# Reshaping a nanobody against a nuclear transport factor 2 family protein

The target is a nuclear transport factor 2 family protein from Sphingomonadales.

Target sequence: MAITDDNLWQAERRLWMEGAAAYDELVAPDCVMVFPGIGTMDRAGAIAGIENAPRWQELDISETRLVRFGKDVAVLAYRAEARRGDDPAYTCHCSSTYRGADAGWHLIQHQQTVTD

Starting nanobody, numbered sequentially along the chain: EVQLVESGGGLVQPGRSLTLSCAASGFTLSKYAMGWYRQAPGKQRELVAAISNSHTYYADSVKGRFTISRDNAKNSIYLQMNSLRPEDTALYYCAAWHIGNARRSYWGQGTQVTVSS

Predicted structure:
Amino acid sequence: MAITDDNLWQAERRLWMEGAAAYDELVAPDCVMVFPGIGTMDRAGAIAGIENAPRWQELDISETRLVRFGKDVAVLAYRAEARRGDDPAYTCHCSSTYRGADAGWHLIQHQQTVTD
Amino acid sequence: EVQLVESGGGLVQPGRSLTLSCAASGFTLSKYAMGWYRQAPGKQRELVAAISNSHTYYADSVKGRFTISRDNAKNSIYLQMNSLRPEDTALYYCAAWHIGNARRSYWGQGTQVTVSS
């Protein structure tokens, strides 16, 4: 079944909101990720980092763009504003790349760039 | 005050072993991913190994030779480095982080590992 734009944005929200379980399901083994301060990580490093992070309670995704390349690659770009507890909001501009295959659609690239 | 203090670096011959230690104070270690980065002269800092409550990570260049471990009672992590090679020569840093809050990542001052004959 072809994946919809809404399903891809839902997958992105799950990666922010649901922690390591979403990463286990949605992140490809060959995924490369880049996070502020920590730098480049593969899937295992990112799962380690998200496993210990407190869950986000609110997420606002805005300034969205989604571009498809053929039937099996999608690139999402957006601004994220995430909140938890009494902490200041975490804001960044993000990109994510998803690849479709027989086993479904999985994240193969993600980057966050903080906006202060 | 949050502090990460590395120890155990030194000069060793190729093929030998070292154990690095990192003691954390000012926070509960089990609430963070912890790990070791290294930086060789003229190169960028790279993640070498990481540990969380249920996962470990190793860079391909050290798999099978290095082992990260954590002792929550001592609020410490360790890096057992076996079969050391000259290319492992670097300043090794302990770090603590979560995904989604890079501004609260913490770094130690580093401990030098030099592997030469």
């Amino acid at each position: 079944m072809a994946i919809t734009d809404d399903n891809l944005w839902q997958a992105e929200r799950r990666l922010w909101m649901e922690g390591a379980a979403a990463y286990d399901e949605l992140v490809a083994p060959d995924c490369v990720m880049v996070f502020p301060g920590i730098g480049t990580m593969d899937r295992a490093g990112a799962i380690a980092g998200i496993e210990n992070a407190p869950r986000w309670q609110e997420l606002d995704i805005s300034e969205t763009r989604l571009v498809r390349f053929g039937k099996d690659v999608a690139v999402l770009a957006y601004r994220a504003e995430a909140r938890r507890g009494d902490d200041p909001a975490y804001t960044c501009h993000c990109s994510s790349t998803y690849r479709g295959a027989d086993a479904g659609w999985h994240l193969i690239q993600h980057q966050q760039t903080v906006t202060d | 005050e949050v502090q990460l203090v590395e120890s155990g670096g030194g000069l060793v011959q190729p093929g030998r072993s070292l154990t690095l230690s990192c003691a954390a104070s000012g926070f509960t270690l089990s609430k963070y991913a912890m790990g070791w980065y290294r930086q060789a002269p003229g190169k960028q800092r790279e993640l070498v190994a990481a540990i969380s409550n249920s996962h470990t990570y190793y860079a391909d260049s050290v798999k099978g030779r290095f082992t990260i471990s954590r002792d929550n009672a001592k609020n410490s992590i360790y890096l057992q480095m076996n079969s050391l090679r000259p290319e492992d020569t670097a300043l090794y840093y302990c770090a603590a982080w979560h995904i989604g809050n890079a501004r609260r990542s913490y770094w130690g001052q580093g401990t030098q590992v030099t592997v030469s004959s």

All structures and binding outcomes described here are predicted by computation, and none has been measured.

## 1. What does p.Ser52Tyr + p.Ser105Phe do to the starting design?

It brings a large predicted loss, leaving the start as the running best. Binder Ser52, in CDR2, originally rests against target Ala48 and hydrogen-bonds to target Glu51, while CDR3 Ser105 meets target Ile38. The mutant cannot be placed reliably on the target. Aromatic rings may be too big for one or both sites.

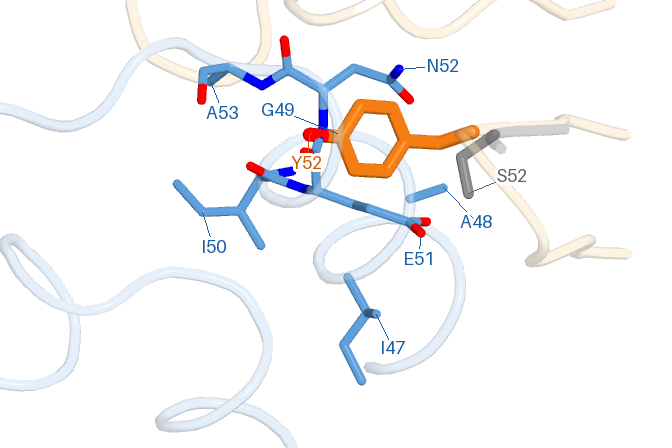
The p.Ser52Tyr replacement, overlaid on the earlier pose, with the old side chain gray, the new one orange and target residues, including Ala48 and Glu51, blue. Here and below, any dashes link polar atoms that lie close in one sampled model; the description keeps to bonds found in a majority of the models.

## 2. How does p.Ser54Phe + p.Trp97Arg + p.Arg103Tyr fare?

This mutant greatly underperforms the running best in silico, and its binding geometry is uncertain. Binder Ser54 had hydrogen-bonded to target Glu51, Trp97 had covered target Ile38 and Met41, and Arg103 had only grazed target Asp116. A charge facing that hydrophobic pair is a plausible cost, though the three effects cannot be separated.

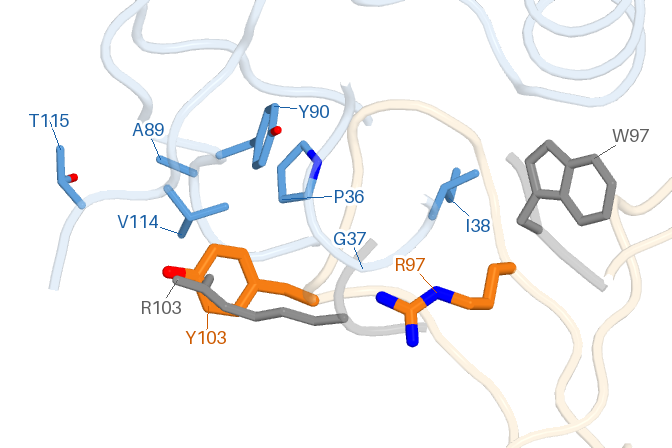
The p.Trp97Arg + p.Arg103Tyr replacements with target Pro36, Ile38 and Tyr90.

## 3. What comes of p.Ser30Glu + p.Gly100Leu?

The calculation disfavors the pair and finds no dependable complex. In the running best, CDR1 Ser30 has a backbone hydrogen bond with target Asn52, and CDR3 Gly100 lightly brushes target Trp56, Arg84 and Tyr90. Leucine could restrict a loop that needs glycine's flexibility, but the glutamate may also contribute.

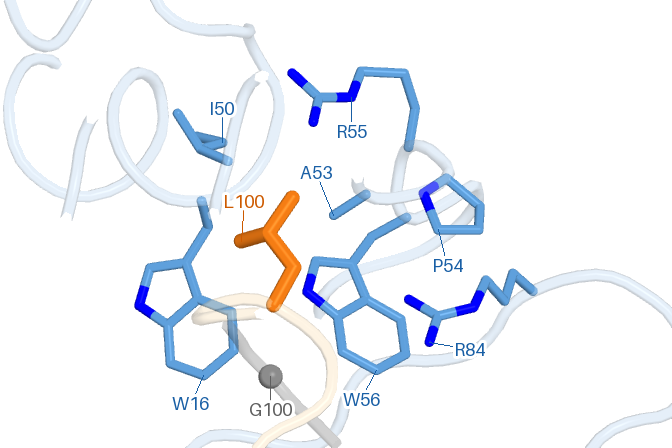
The p.Gly100Leu replacement with target Ile50, Trp56 and Arg84.

## 4. What is the effect of p.Tyr32Glu?

The mutant is inferior by the score. Binder Tyr32, in CDR1, makes only marginal contact with target Asn52, and the glutamate version has no trustworthy placement. The contacts do not explain this loss.

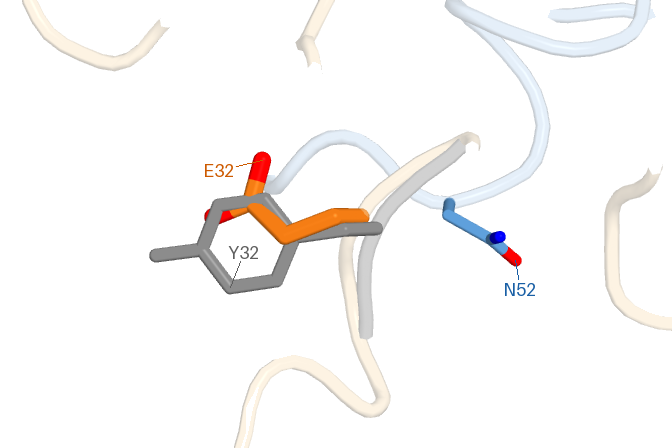
The p.Tyr32Glu replacement beside target Asn52.

## 5. How does p.Asn53Glu + p.Ser54Glu + p.Gly100Leu compare?

It gives a predicted loss, with no settled binding mode. Binder Asn53 and Ser54 both lie by target Glu51, to which Ser54 hydrogen-bonds, so new negative charges there could be repelled. Leucine again displaces binder Gly100, which prevents blaming charge alone.

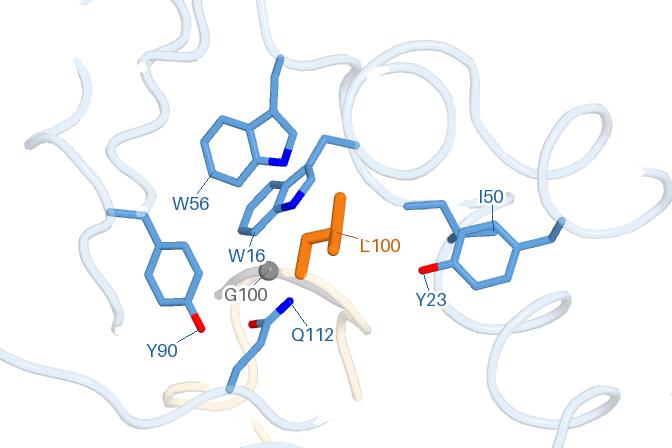
The p.Gly100Leu replacement with target Trp16, Trp56 and Tyr90.

## 6. What happens with p.Ser30Arg + p.Ala33Val?

These CDR1 replacements underperform in silico. Beforehand, binder Ser30 has its backbone bond with target Asn52 and Ala33 sits against target Ala48; afterward, the contacts cannot be assigned. Branched valine might crowd the target helix, although its effect is not isolated.

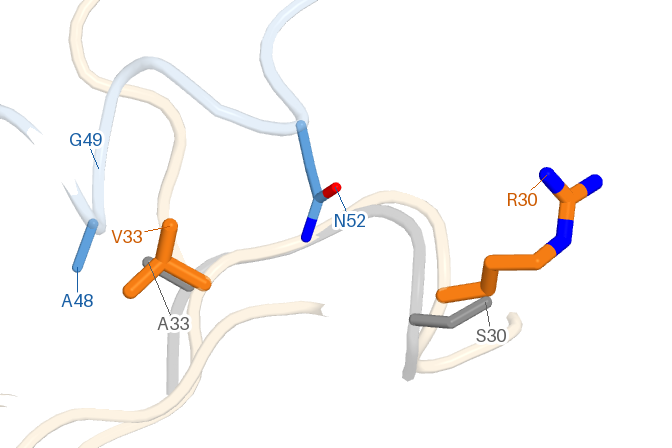
The p.Ser30Arg + p.Ala33Val replacements with target Ala48, Gly49 and Asn52.

## 7. Where does p.Ala33Leu + p.Ile99Leu + p.Arg103Tyr stand?

It is inferior to the running best by the score, and its position on the target is unresolved. Binder Ile99, in CDR3, normally nestles among target Phe35, Gly49 and Ile50, with a backbone-to-backbone hydrogen bond to Gly49. Leucine is a conservative change there, so the added bulk at binder position 33, facing target Ala48, seems a likelier suspect.

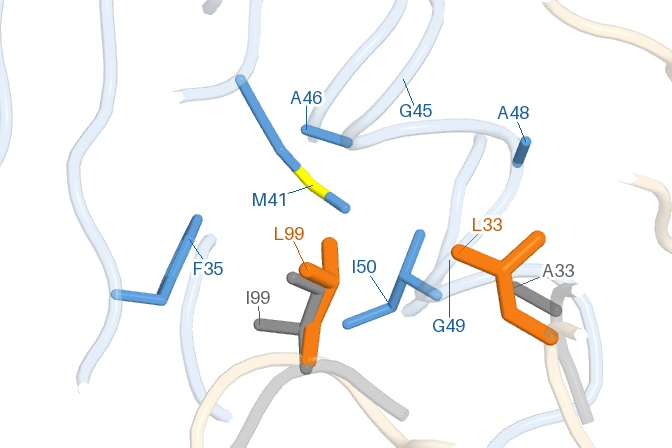
The p.Ala33Leu + p.Ile99Leu replacements with target Phe35, Ala48 and Ile50.

## 8. What does p.Ser52His do on its own?

The calculation strongly disfavors it, and no credible complex emerges. Binder Ser52 fits against target Ala48 while offering a hydrogen bond to target Glu51. Histidine can also donate such bonds, so the likely problem is fitting its ring so close to the helix.

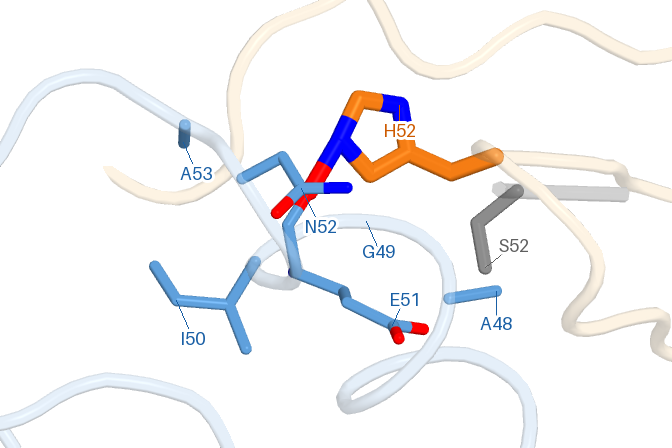
The p.Ser52His replacement with target Ala48, Glu51 and Asn52.

## 9. What follows from p.Ser54His + p.Ala102His?

The mutant is about level by the score, so the running best stays. Binder His54 preserves serine's hydrogen bonds to target Glu51 and also leans against it. In CDR3, His102 keeps alanine's contact with target Pro36 and reaches target Val114. Both sites appear to have room, but the added contacts bring no net benefit.

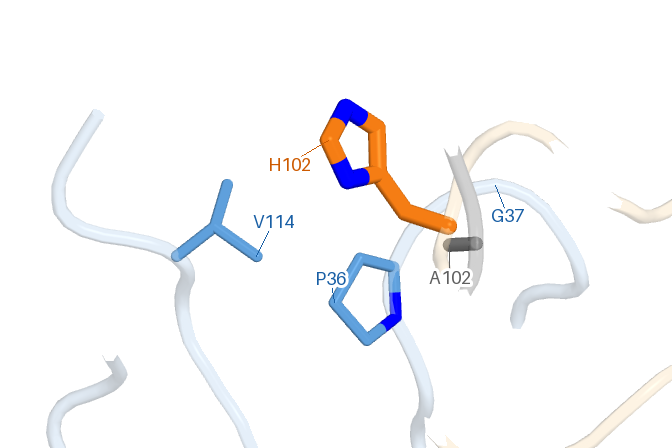
The p.Ala102His replacement with target Pro36, Gly37 and Val114.

## 10. How does p.Ile99Leu fare alone?

There is little predicted change, and the replacement is not kept. Binder Leu99 retains isoleucine's contacts and the backbone bond to target Gly49, and adds target Ala46. Elsewhere, binder Arg103 settles against target Tyr90. The hydrophobic site seems to accept either isomer.

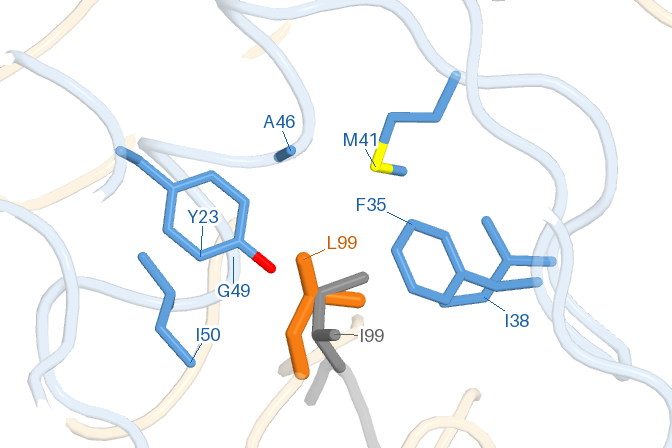
The p.Ile99Leu replacement with target Phe35, Ala46, Gly49 and Ile50.

## 11. What results from p.Ser52Thr + p.Thr56Phe + p.Trp97Gly?

A large predicted loss results, with no reliable placement. Glycine removes the binder ring that covered target Ile38 and Met41, and threonine adds a methyl group near target Ala48. Either could be costly. Binder Thr56 had no lasting target contact, but replacing it might affect the shape of CDR2.

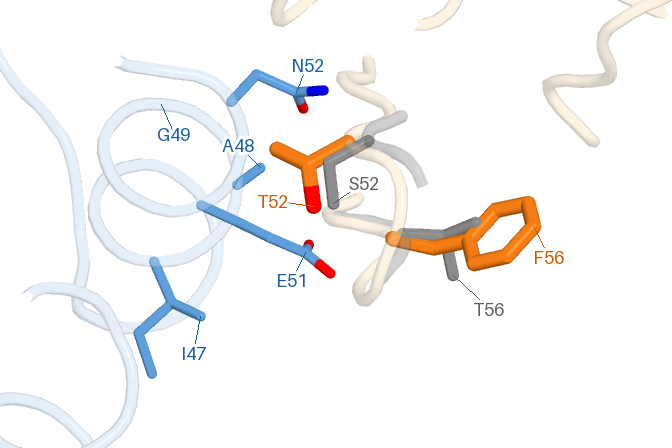
The p.Ser52Thr + p.Thr56Phe replacements, overlaid on the earlier pose, with target Ile47, Ala48 and Glu51.

## 12. What happens with p.Ala33Ser + p.Trp97Phe?

The pair outperforms the start in silico and becomes the running best. Where binder Ala33 simply touched target Ala48, Ser33 hydrogen-bonds to the backbone of target Ala48 and Gly49. Binder Phe97 still covers target Ile38 and Met41 and now meets Gly49, while binder Asn53 gains hydrogen bonds to target Glu51 and Asn52. A small hydroxyl and a trimmer ring may seat the loops better on the helix, though neither can take sole credit.

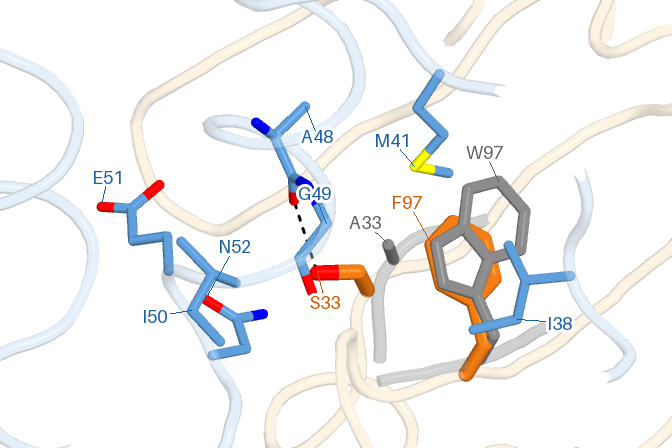
The p.Ala33Ser + p.Trp97Phe replacements with target Ile38, Met41, Ala48 and Gly49.

## 13. How does p.Thr56Ile + p.Gly100Phe compare?

It is disfavored by the calculation. Binder position 56 remains without a stable contact, whereas Phe100 reaches target Trp16, Phe35, Ile50, Trp56 and Gln112. However, the backbone bond that Gly100 makes to target Tyr90 in the running best disappears. So do the hydrogen bonds from binder Tyr37 to target Ile38 and binder Asn53 to target Glu51, and the salt bridge from binder Arg103 to target Asp116. Accommodating the ring may shift the rest of the interface.

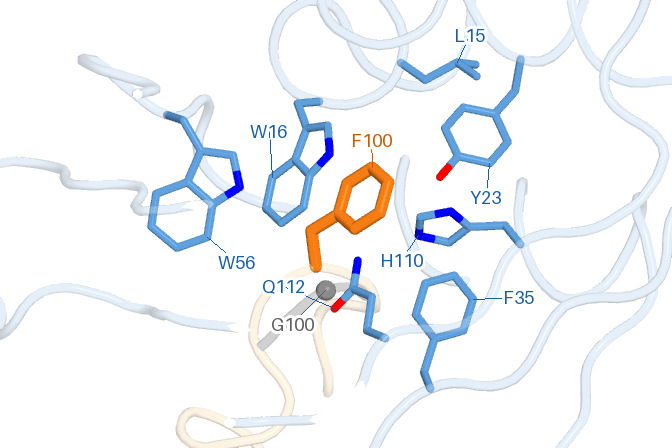
The p.Gly100Phe replacement with target Trp16, Phe35, Trp56 and Gln112.

## 14. What comes of p.His55Arg + p.Ile99Leu + p.Ala102Asn?

A predicted gain makes this mutant the running best. In CDR2, Arg55 keeps histidine's contacts with target Ile47 and Ala48 and trades hydrogen bonds to Glu51 for salt bridges with target Asp24 and Glu51. Binder Leu99 picks up target Tyr23 and Ala46 but leaves Ile38, and binder Asn102 only skims target Pro36 and Gly37.

Binder Tyr37 loses its bond to target Ile38, and binder Phe97 its contact with target Met41. Charge pairing plausibly outweighs these costs, especially as leucine alone was neutral earlier, but arginine's contribution is not isolated.

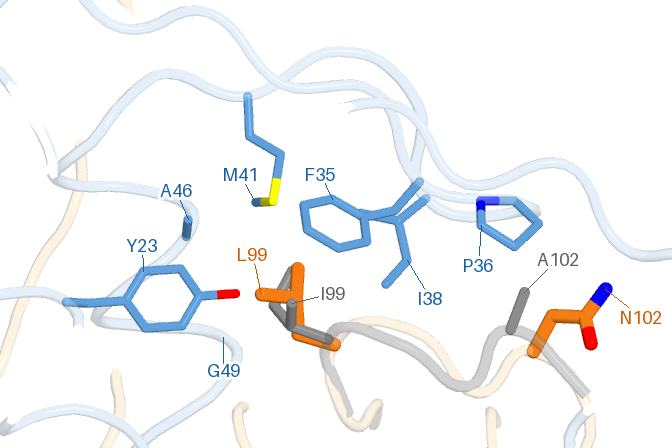
The p.Ile99Leu + p.Ala102Asn replacements with target Tyr23, Phe35, Pro36 and Ala46.

## 15. Where does p.Ser52Tyr + p.Tyr57Asn + p.Asn101Asp stand?

It is far inferior by the score and has no well-defined pose. Binder Tyr57 had lain against target Asp42, Ala44 and Gly45, and Asn101 had hardly touched the target. Swapping binder Ser52, a partner of target Glu51, for a ring echoes earlier large losses and could be sufficient explanation.

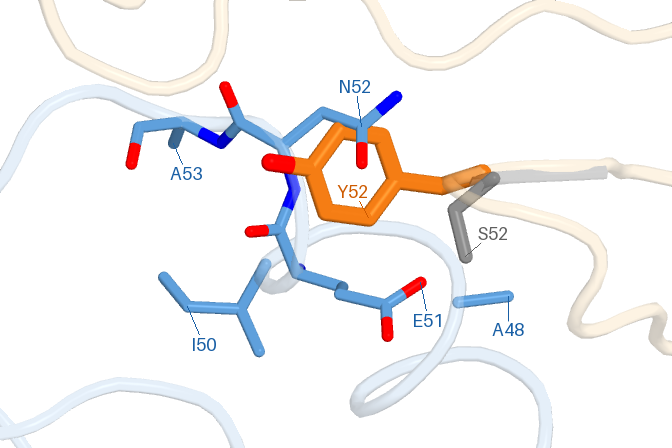
The p.Ser52Tyr replacement, overlaid on the earlier pose, with target Ala48, Glu51 and Asn52.

## 16. What does p.Ser33Asp + p.Arg55Lys do?

The mutant underperforms by a wide margin in silico, and its contacts cannot be trusted. Aspartate puts a negative charge where binder Ser33 bonds to the target backbone, probably facing carbonyl oxygens. Lysine stays positive but may not span target Asp24 and Glu51 as arginine does. Either could be responsible.

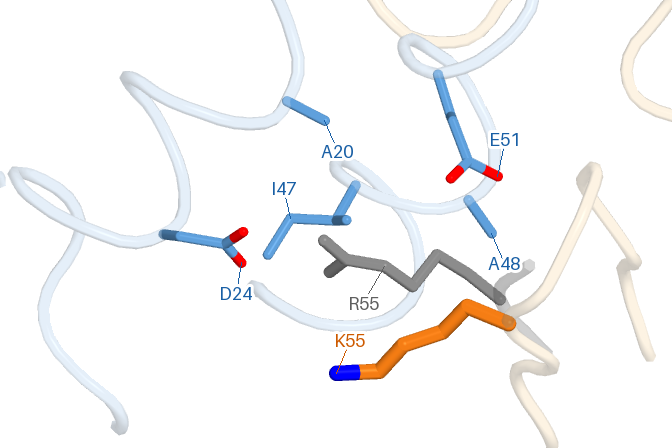
The p.Arg55Lys replacement, overlaid on the earlier pose, with target Asp24, Ile47 and Glu51.

## 17. What is the effect of p.Ala50Tyr?

The predicted loss is large. Binder Ala50, in CDR2, scarcely reaches target Ala48, whereas tyrosine presses on both Ala48 and Met41. Meanwhile, binder Asn53 and Ser54 lose backbone bonds to target Glu51, and binder Arg104 loses its salt bridge with target Asp87. The ring may act as a wedge, gaining local contact at the expense of polar ones.

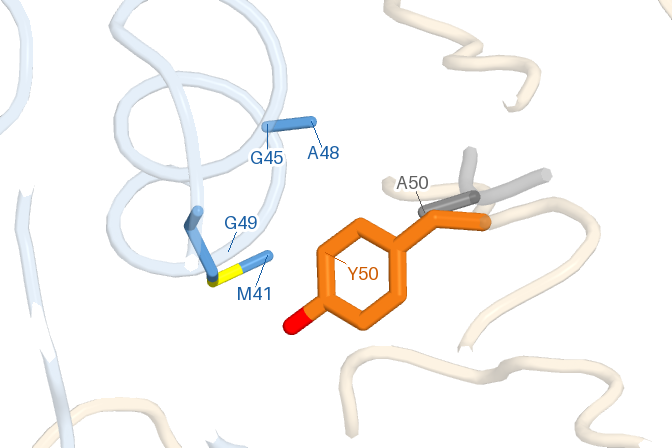
The p.Ala50Tyr replacement with target Met41, Gly45 and Ala48.

## 18. What is the effect of p.Tyr57Ala?

Far superior by the score, this mutant becomes the running best. Binder Ala57, in CDR2, keeps only target Ala44, giving up tyrosine's contacts with Asp42 and Gly45. In exchange, binder Tyr37 regains its hydrogen bond to the backbone of target Ile38, and binder Leu47 and Phe97 close on target Met41. Removing the ring probably lets the nanobody framework approach more snugly.

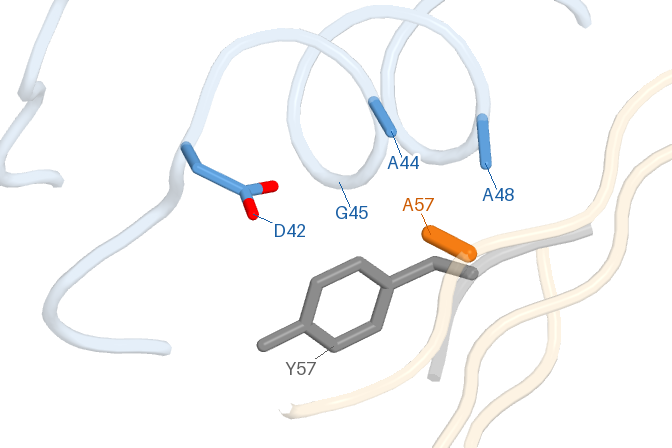
The p.Tyr57Ala replacement with target Asp42, Ala44 and Gly45.

## 19. How does p.Thr56Gly fare?

It is strongly disfavored by the calculation, and the running best stands. Both threonine and glycine at this binder position merely brush target Ala44, so contacts do not account for the result. Threonine may help hold CDR2 in shape, which would also fit the losses in mutants carrying phenylalanine or isoleucine here.

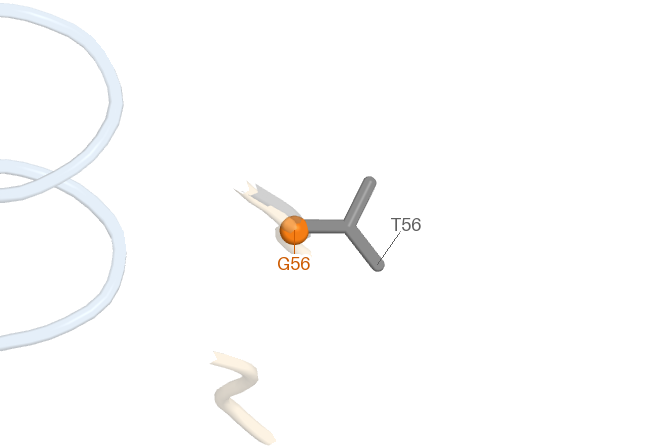
The p.Thr56Gly replacement, with no target residue near enough to draw.

## What does this target want from a binder?

The best design overall is mutant 18, which carries p.Ala33Ser + p.His55Arg + p.Tyr57Ala + p.Trp97Phe + p.Ile99Leu + p.Ala102Asn. It shows a large predicted gain over the start, and its interface is modelled with confidence.

Final sequence: EVQLVESGGGLVQPGRSLTLSCAASGFTLSKYSMGWYRQAPGKQRELVAAISNSRTAYADSVKGRFTISRDNAKNSIYLQMNSLRPEDTALYYCAAFHLGNNRRSYWGQGTQVTVSS

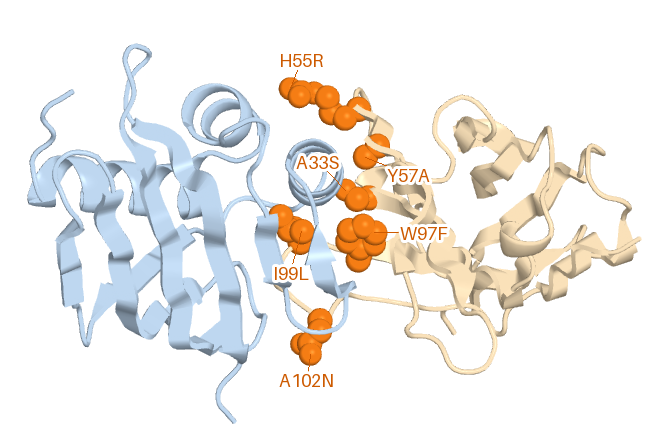
The final complex, with the target pale blue, the binder pale orange and side chains that differ from the start as orange spheres.

The predictions favor a close fit around the target helix that bears Ala48, Gly49 and Glu51. Small hydrogen-bonding serines suit binder positions 33 and 52, and binder Asn53 and Ser54 add further bonds to Glu51. Arginine at binder position 55 pairs with the acidic target residues Asp24 and Glu51.

For the hydrophobic surface around target Phe35, Ile38 and Met41, they favor an aromatic residue at binder position 97 and leucine or isoleucine at 99. Alanine is preferred to tyrosine at 50 and 57, the latter apparently letting framework Tyr37 and Leu47 join the interface. Binder Tyr32, Thr56 and probably Gly100 are worth keeping despite their modest contacts.

The calculations argue against rings at binder positions 50, 52 and 57. Less certainly, they disfavor bulk at 33 or 100, charge at 97, and acidic residues facing target Glu51 or the helix backbone. Here, a side chain that makes more contacts of its own can still lower predicted binding when bonds elsewhere are lost.